# Side-chain preferences of a minibinder for a Vibrio helix-turn-helix protein

The target is a DNA binding HTH domain-containing protein from the Vibrio harveyi group, represented by this sequence: MNKVINPLQFKQQVMELLYQPAPSSPDLTQLLPELKRAIVEEVLIHTYGNQTRAAAILGMNRETLRRLYLQKKSRSGSQPRS

The starting design is a minibinder of 68 residues: SEKLRLLAIIFKGLDEFERLIKGKGAEKVSYELIVRKLMEFISAVLRYPLSEEEARRHFEKMVEEVLN

Predicted structure:
Amino acid sequence: MNKVINPLQFKQQVMELLYQPAPSSPDLTQLLPELKRAIVEEVLIHTYGNQTRAAAILGMNRETLRRLYLQKKSRSGSQPRS
Amino acid sequence: SEKLRLLAIIFKGLDEFERLIKGKGAEKVSYELIVRKLMEFISAVLRYPLSEEEARRHFEKMVEEVLN
Repeated sequence: MNKVINPLQFKQQVMELLYQPAPSSPDLTQLLPELKRAIVEEVLIHTYGNQTRAAAILGMNRETLRRLYLQKKSRSGSQPRS
Repeated sequence: SEKLRLLAIIFKGLDEFERLIKGKGAEKVSYELIVRKLMEFISAVLRYPLSEEEARRHFEKMVEEVLN
């Protein structure tokens, strides 16, 4: 399955956020991290899961990238701890 | 590869933009304007594609339009 980041798919995700009923105040603290995690995930796909290479490409260390990836999993995942 | 480089350019822009927004306070900026400008930036980088220098110029223009 050769899923590459598709500008139309990315735009659809952003448009979906735009069309949601906004809370009483805008909350960019959710939007930007989600976009960053989406890019991290796409880079991981293209490096075949190699976190060290993906992190180097993105200009960070692997530990930082791993925390970004795990944070996304925790937000959308159903880890037993919750 | 070319796609990975473009993704890195986009990521670095988003990361810097996130820091700038935190420093300025998001309540002064329209959510809809920010989303529109971010989408335009990401689309431009991917569609042309943009070089690193061109992406920097686009990013700076976006920051000025949104934050200043």

The site is a largely helical, hydrophobic surface. Helix 1 of the binder lies along the target from Leu32 to His46 and reaches Ile57 and Leu58, while binder Asp15 and Glu18 form salt bridges with target Lys36. Helix 2 covers a neighbouring strip that includes target Phe10, Val14, Met15 and Leu18. All structures and effects on binding described here are computed, not measured. Each variant is made from the best design so far and compared with it.

## The hydrophobic faces of the two helices

The first swap, p.Leu7Gly in helix 1, is predicted to impair binding. Binder Leu7 rests against target Ile5, Ile39, Glu42 and Val43, whereas the glycine variant cannot be placed reliably on the target. Glycine removes the side chain and tends to destabilise helices, and either effect could contribute.

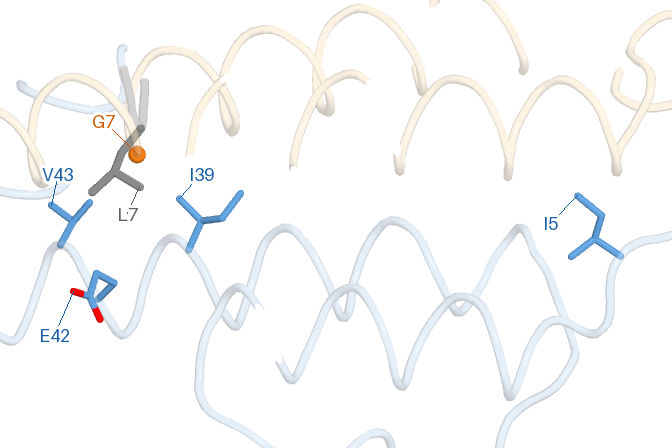
The p.Leu7Gly swap, with the old side chain in gray, the new residue in orange and target Ile5, Ile39, Glu42 and Val43 in blue. In every panel, a dashed line is a polar contact in that particular model; only those that persist from model to model count as bonds in the text.

With p.Leu38Phe in helix 2, predicted affinity falls. The leucine only grazes target Leu31, Leu32 and Leu35, and the variant has no dependable bound model. Light contact need not mean there is room for a rigid aromatic ring.

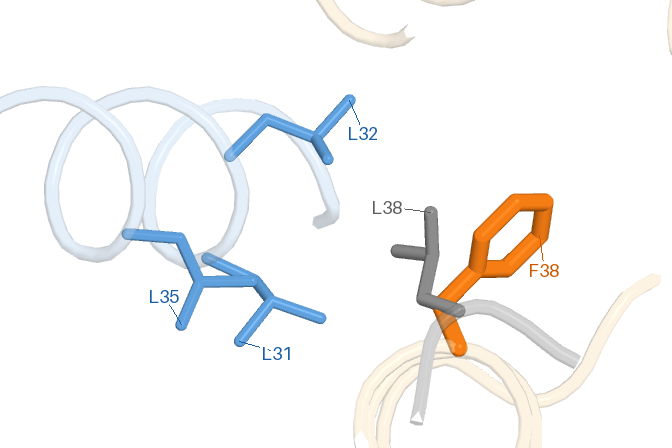
The p.Leu38Phe variant laid onto the earlier design's pose, beside target Leu31, Leu32 and Leu35.

One turn earlier, p.Val35Met gives a poorer predicted binder. Binder Val35 sits against target Leu18; with methionine, the arrangement of the complex becomes uncertain. The longer side chain may overfill a space suited to a compact one.

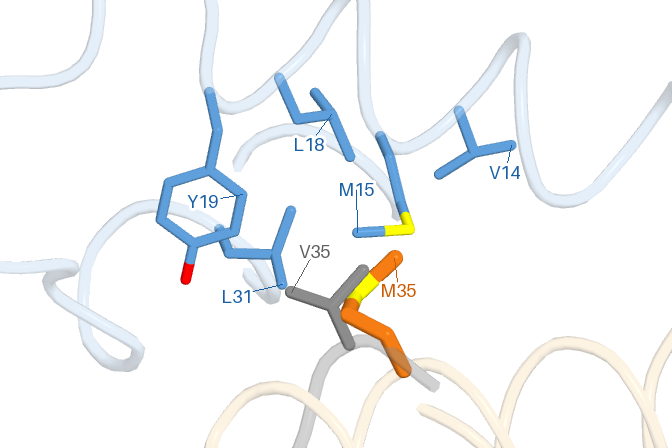
The p.Val35Met swap among target Val14, Met15, Leu18, Tyr19 and Leu31.

In the middle of helix 1, p.Leu14Met is expected to reduce affinity. The leucine contacts target Leu35 and Lys36, but the variant yields no trustworthy binding mode. Since both residues are hydrophobic, methionine's extra reach and flexibility are plausible causes.

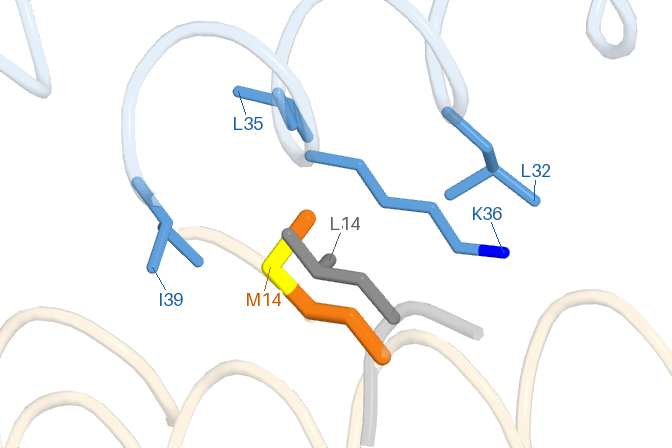
The p.Leu14Met swap near target Leu32, Leu35, Lys36 and Ile39.

Predicted affinity falls with p.Ile10Arg, also in helix 1. Binder Ile10 makes a nonpolar contact with target Ile39, and the variant's placement is unresolved. A long, charged side chain is probably a poor partner for that hydrocarbon surface.

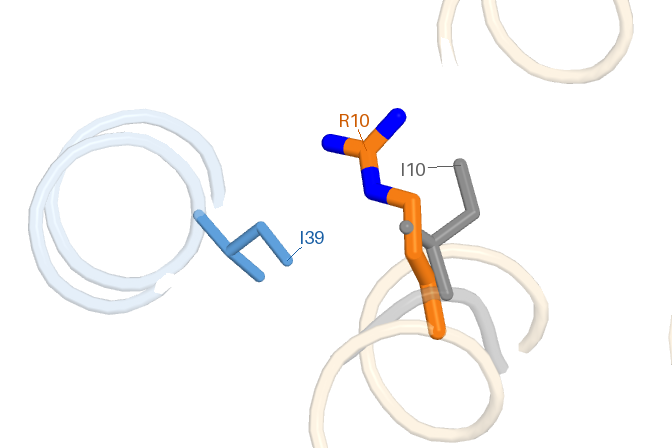
The p.Ile10Arg swap beside target Ile39.

Near the start of the same helix, p.Leu4Glu is predicted to impair binding. Binder Leu4 covers target Val43, His46 and Ile57, and no convincing complex emerges with glutamate. The likely cost is stripping water from a carboxylate against a mostly nonpolar patch. The starting design remains the best design so far.

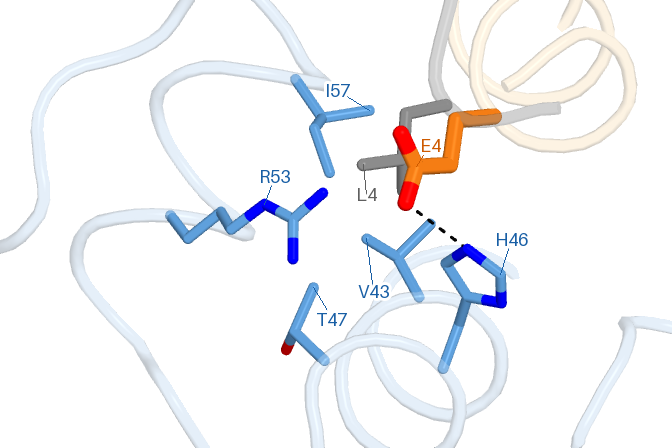
The p.Leu4Glu swap with target Val43, His46, Thr47, Arg53 and Ile57.

The p.Leu14Val variant is a better predicted binder and becomes the best design so far. Valine touches target Leu35 and Lys36 just as leucine does, so the contacts alone do not explain the gain. Taken with the methionine result, it suggests that a shorter side chain lets helix 1 settle more comfortably against the target.

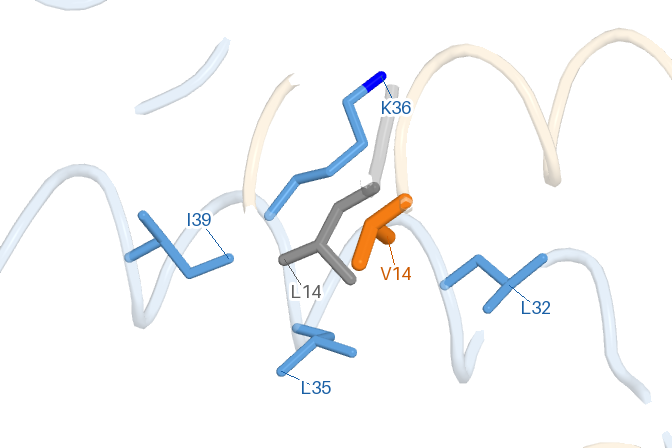
The p.Leu14Val swap facing target Leu32, Leu35, Lys36 and Ile39.

The swap p.Ala8Leu in helix 1 is expected to reduce affinity and is not kept. Alanine lies against target Ile57, while leucine meets Leu58 instead. Farther away, binder Glu18 loses contact with target Pro33, and binder Val35 with target Tyr19. Added bulk at this close approach may shift the whole binder.

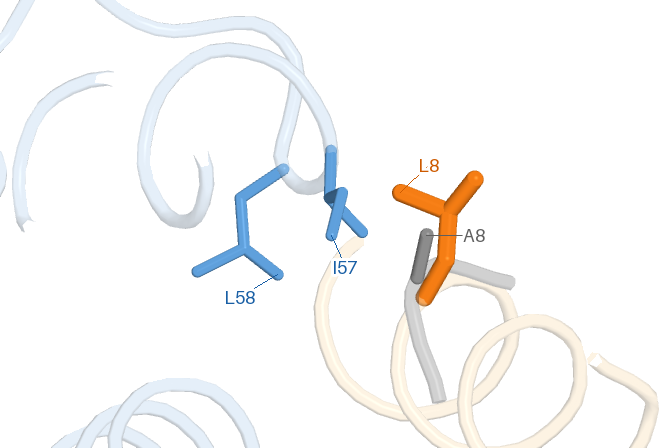
The p.Ala8Leu swap next to target Ile57 and Leu58.

## The loop and the start of helix 2

With p.Ala26Tyr in the connecting loop, predicted affinity rises, and the swap is carried forward alongside binder Val14. Alanine reaches only target Leu28, whereas tyrosine spans Leu28 and Thr29. The broader cover offered by the ring apparently outweighs a lost contact between binder Ile10 and target Ile39.

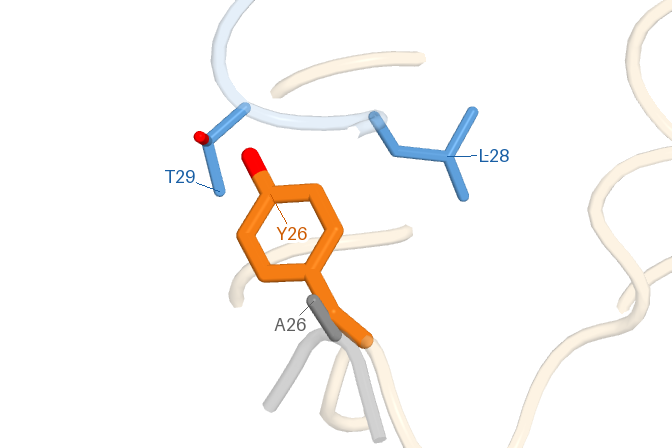
The p.Ala26Tyr swap beside target Leu28 and Thr29.

In helix 2, p.Ile34Ala leaves predicted affinity about the same, so isoleucine stays. Either residue touches target Leu28, and in the variant binder Ile21 also meets that leucine, perhaps making up for the smaller side chain.

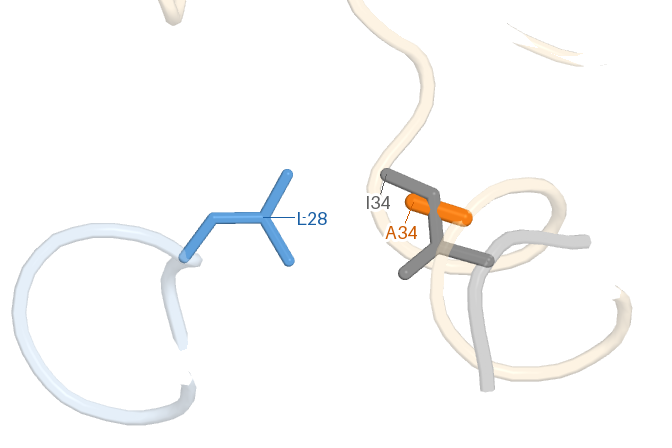
The p.Ile34Ala swap with target Leu28.

The nearby charge reversal p.Glu32Lys has little effect on predicted binding and is not retained. Neither side chain engages the target consistently, which fits the position's indifference to charge.

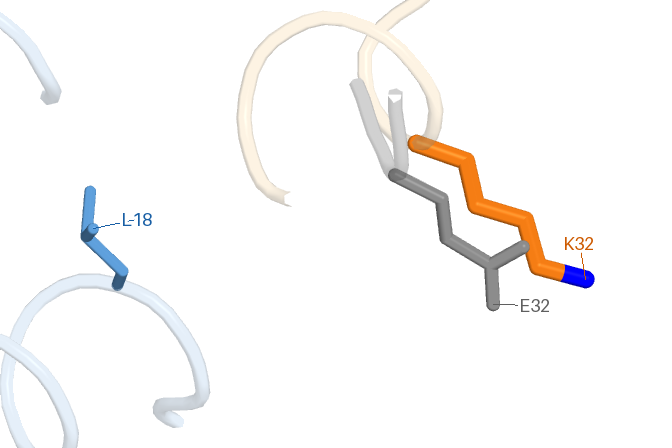
The p.Glu32Lys swap, shown with target Leu18.

## The N-terminal end of helix 1

A variant combining p.Lys3Asp and p.Glu32Val is a comparable predicted binder, and neither swap is kept. Binder Lys3 leans on target His46, while aspartate instead contacts target Val4 and hydrogen-bonds to its backbone. Binder position 32 still has no lasting partner. One peripheral interaction may simply replace another, although the effects of the swaps are not separated.

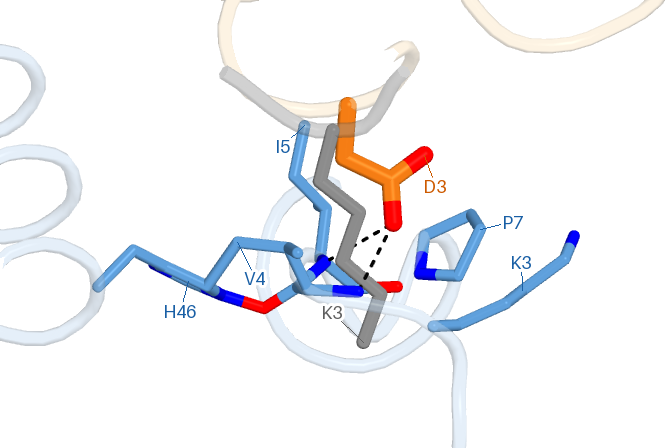
The p.Lys3Asp swap near target Lys3, Val4, Ile5, Pro7 and His46.

At the same position, p.Lys3Tyr is predicted to improve binding and joins the best design so far. Tyrosine keeps the contact with target His46, extends to Ile5, Pro7 and Glu42, and forms a hydrogen bond with Glu42. Binder Ile42 also gains contact with target Leu35. The ring appears to bridge the target's N-terminal segment and the helix bearing His46 more fully than lysine or aspartate does.

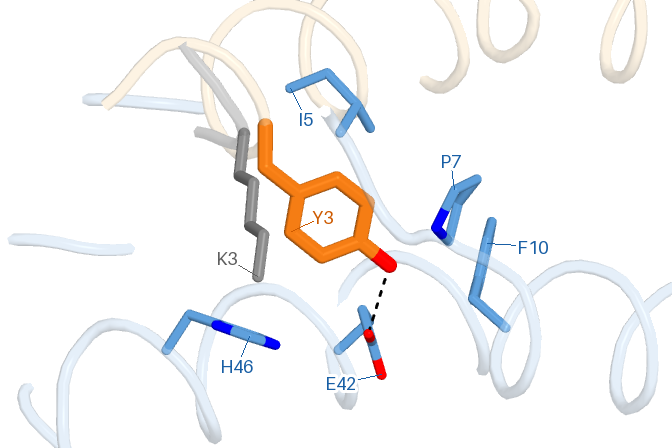
The p.Lys3Tyr swap among target Ile5, Pro7, Phe10, Glu42 and His46.

Predicted affinity is essentially unchanged by p.Leu6Ile, which is set aside. Neither isomer makes a persistent contact with the target, so rearranging the branch probably matters little to the interface.

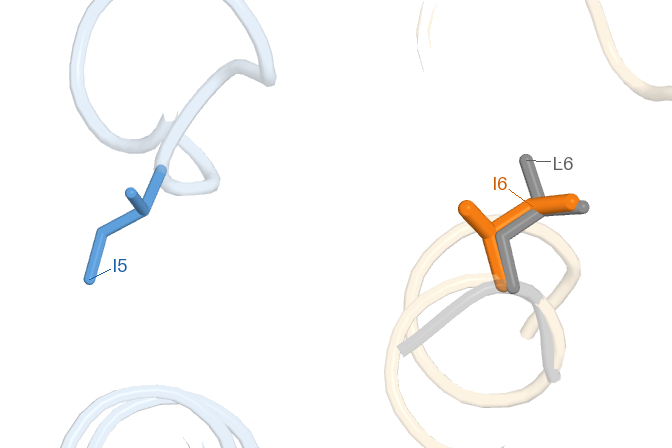
The p.Leu6Ile swap, shown with target Ile5.

## Along helix 2 and the adjoining face of helix 1

Together, p.Arg36Ser and p.Arg47Asp in helix 2 are expected to enhance affinity, and both are carried forward. Binder residue 36 only brushes target Tyr19, before and after. Binder Arg47 has no stable partner on the target, but Asp47 forms a salt bridge with target Lys11. Binder Ser43 also comes against that lysine, while binder Leu38 parts from target Leu35. The new charge pair is a plausible source of the gain, but neither swap is tested alone, so neither can be given the credit.

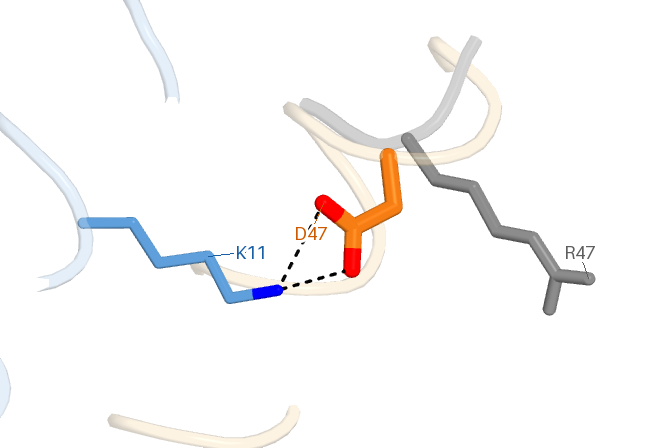
The p.Arg47Asp swap beside target Lys11.

At the centre of helix 1, p.Phe11Met makes little difference to predicted affinity, and phenylalanine is retained. Its ring sits among target Lys36, Ile39, Val40, Leu58, Met60 and Leu68, and methionine reaches all but Val40 and Leu68. Packing also lapses between binder Asp15 and target Lys36, and between binder Met39 and target Lys11. These losses do not account for the even outcome; a flexible hydrophobic chain may fill enough of the pocket.

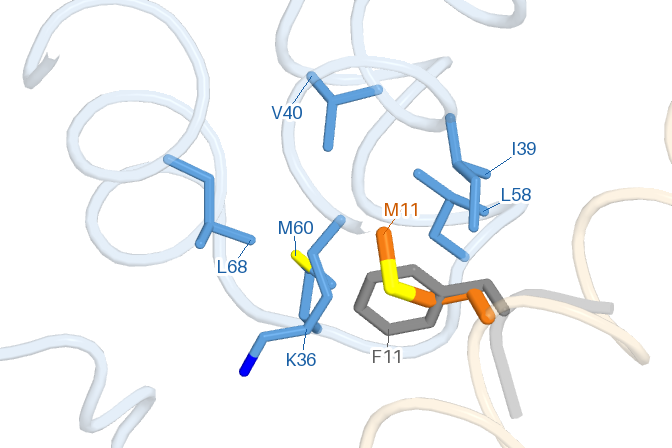
The p.Phe11Met swap among target Lys36, Ile39, Val40, Leu58, Met60 and Leu68.

Removing a hydroxyl through p.Tyr3Phe gives a similar predicted binder, so tyrosine stays. Phenylalanine gives up the hydrogen bond but still contacts target Pro7, Glu42 and His46, and adds Asn6 and Phe10. Binder Leu7 gains contact with target Ile39, while binder Ser43 loses target Lys11. The benefit at position 3 therefore seems to come chiefly from the aromatic ring.

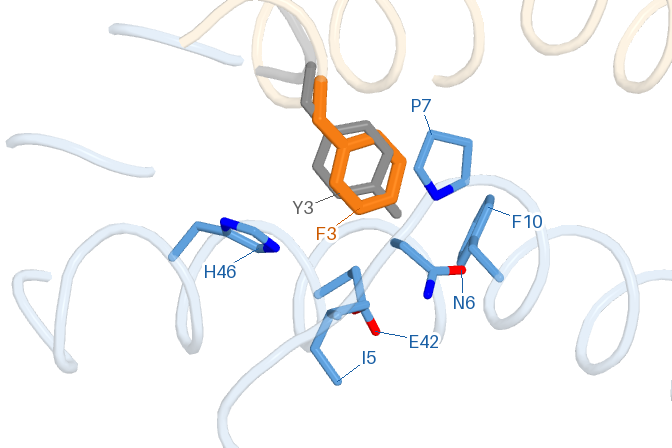
The p.Tyr3Phe swap with target Ile5, Asn6, Pro7, Phe10, Glu42 and His46.

When p.Leu4Tyr is paired with p.Asp47Ser, predicted affinity falls, and both are discarded. Tyrosine keeps leucine's contacts with target Val43 and His46 but not Ile57, and serine replaces the salt bridge to target Lys11 with a glancing contact. Elsewhere, binder Ala8 moves from target Ile57 to Leu58. Binder Val14 and Glu18 gain target Leu32 and Pro33, respectively, while binder Leu7 and Met39 lose target Val43 and Tyr19. Crowding by the ring, loss of the charge pair, or both could be responsible.

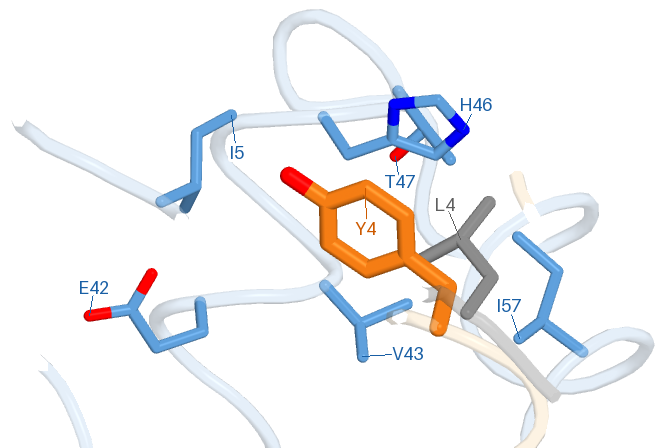
The p.Leu4Tyr swap near target Ile5, Glu42, Val43, His46, Thr47 and Ile57.

With p.Ile42Val in helix 2, predicted affinity holds roughly steady, and the swap is not adopted. Isoleucine touches target Leu35, whereas valine touches target Val14. Binder Leu38 picks up target Leu18, and binder Ser43 loses target Lys11. The hydrophobic surface seems able to repack around the slightly smaller residue.

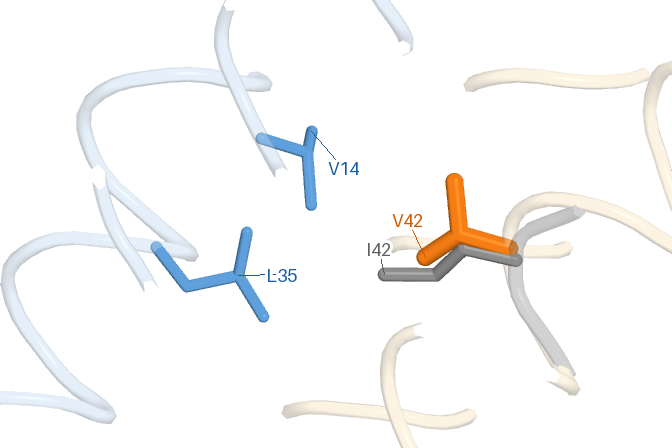
The p.Ile42Val swap with target Val14 and Leu35.

## The interface as a whole

The best design overall carries p.Lys3Tyr, p.Leu14Val, p.Ala26Tyr, p.Arg36Ser and p.Arg47Asp. It is a far better predicted binder than the starting design, and its interface is modelled with confidence.

Its sequence is: SEYLRLLAIIFKGVDEFERLIKGKGYEKVSYELIVSKLMEFISAVLDYPLSEEEARRHFEKMVEEVLN

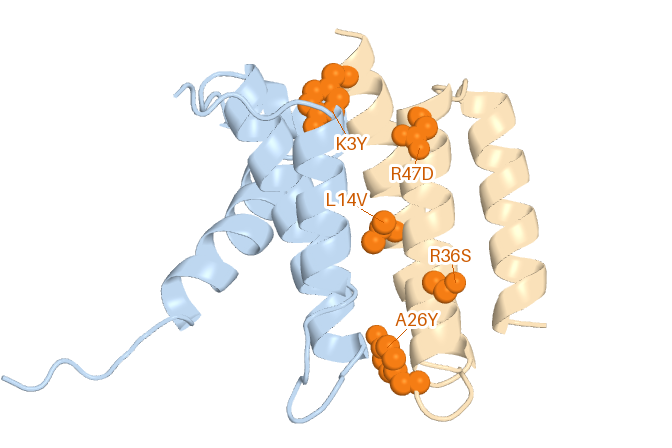
The whole final complex, with the target in pale blue, the binder in pale orange and the side chains that differ from the start as orange spheres.

The predictions favor a closely fitted hydrophobic core. On binder helix 1, this means leucines at positions 4 and 7, a small residue at 8, isoleucine at 10, a large nonpolar residue such as phenylalanine or methionine at 11, and compact valine at 14. On helix 2, Val35 and Leu38 are preferred to the larger residues tried, while positions 34 and 42 tolerate smaller ones. Binder Tyr31 and Met39 pack broadly, and binder Asp15 and Glu18 pair with target Lys36, although no variant tests these residues.

Around that core, the predictions favor an aromatic ring at binder position 3, against target Pro7, Glu42 and His46, and tyrosine at position 26, over target Leu28 and Thr29. They also favor binder Ser36 and Asp47 as a pair, with the acid facing target Lys11. Binder positions 6 and 32 appear permissive. The changes they disfavor are glycine at 7, glutamate at 4, arginine at 10, longer or bulkier side chains at 8, 14, 35 and 38, and tyrosine at 4 combined with serine at 47.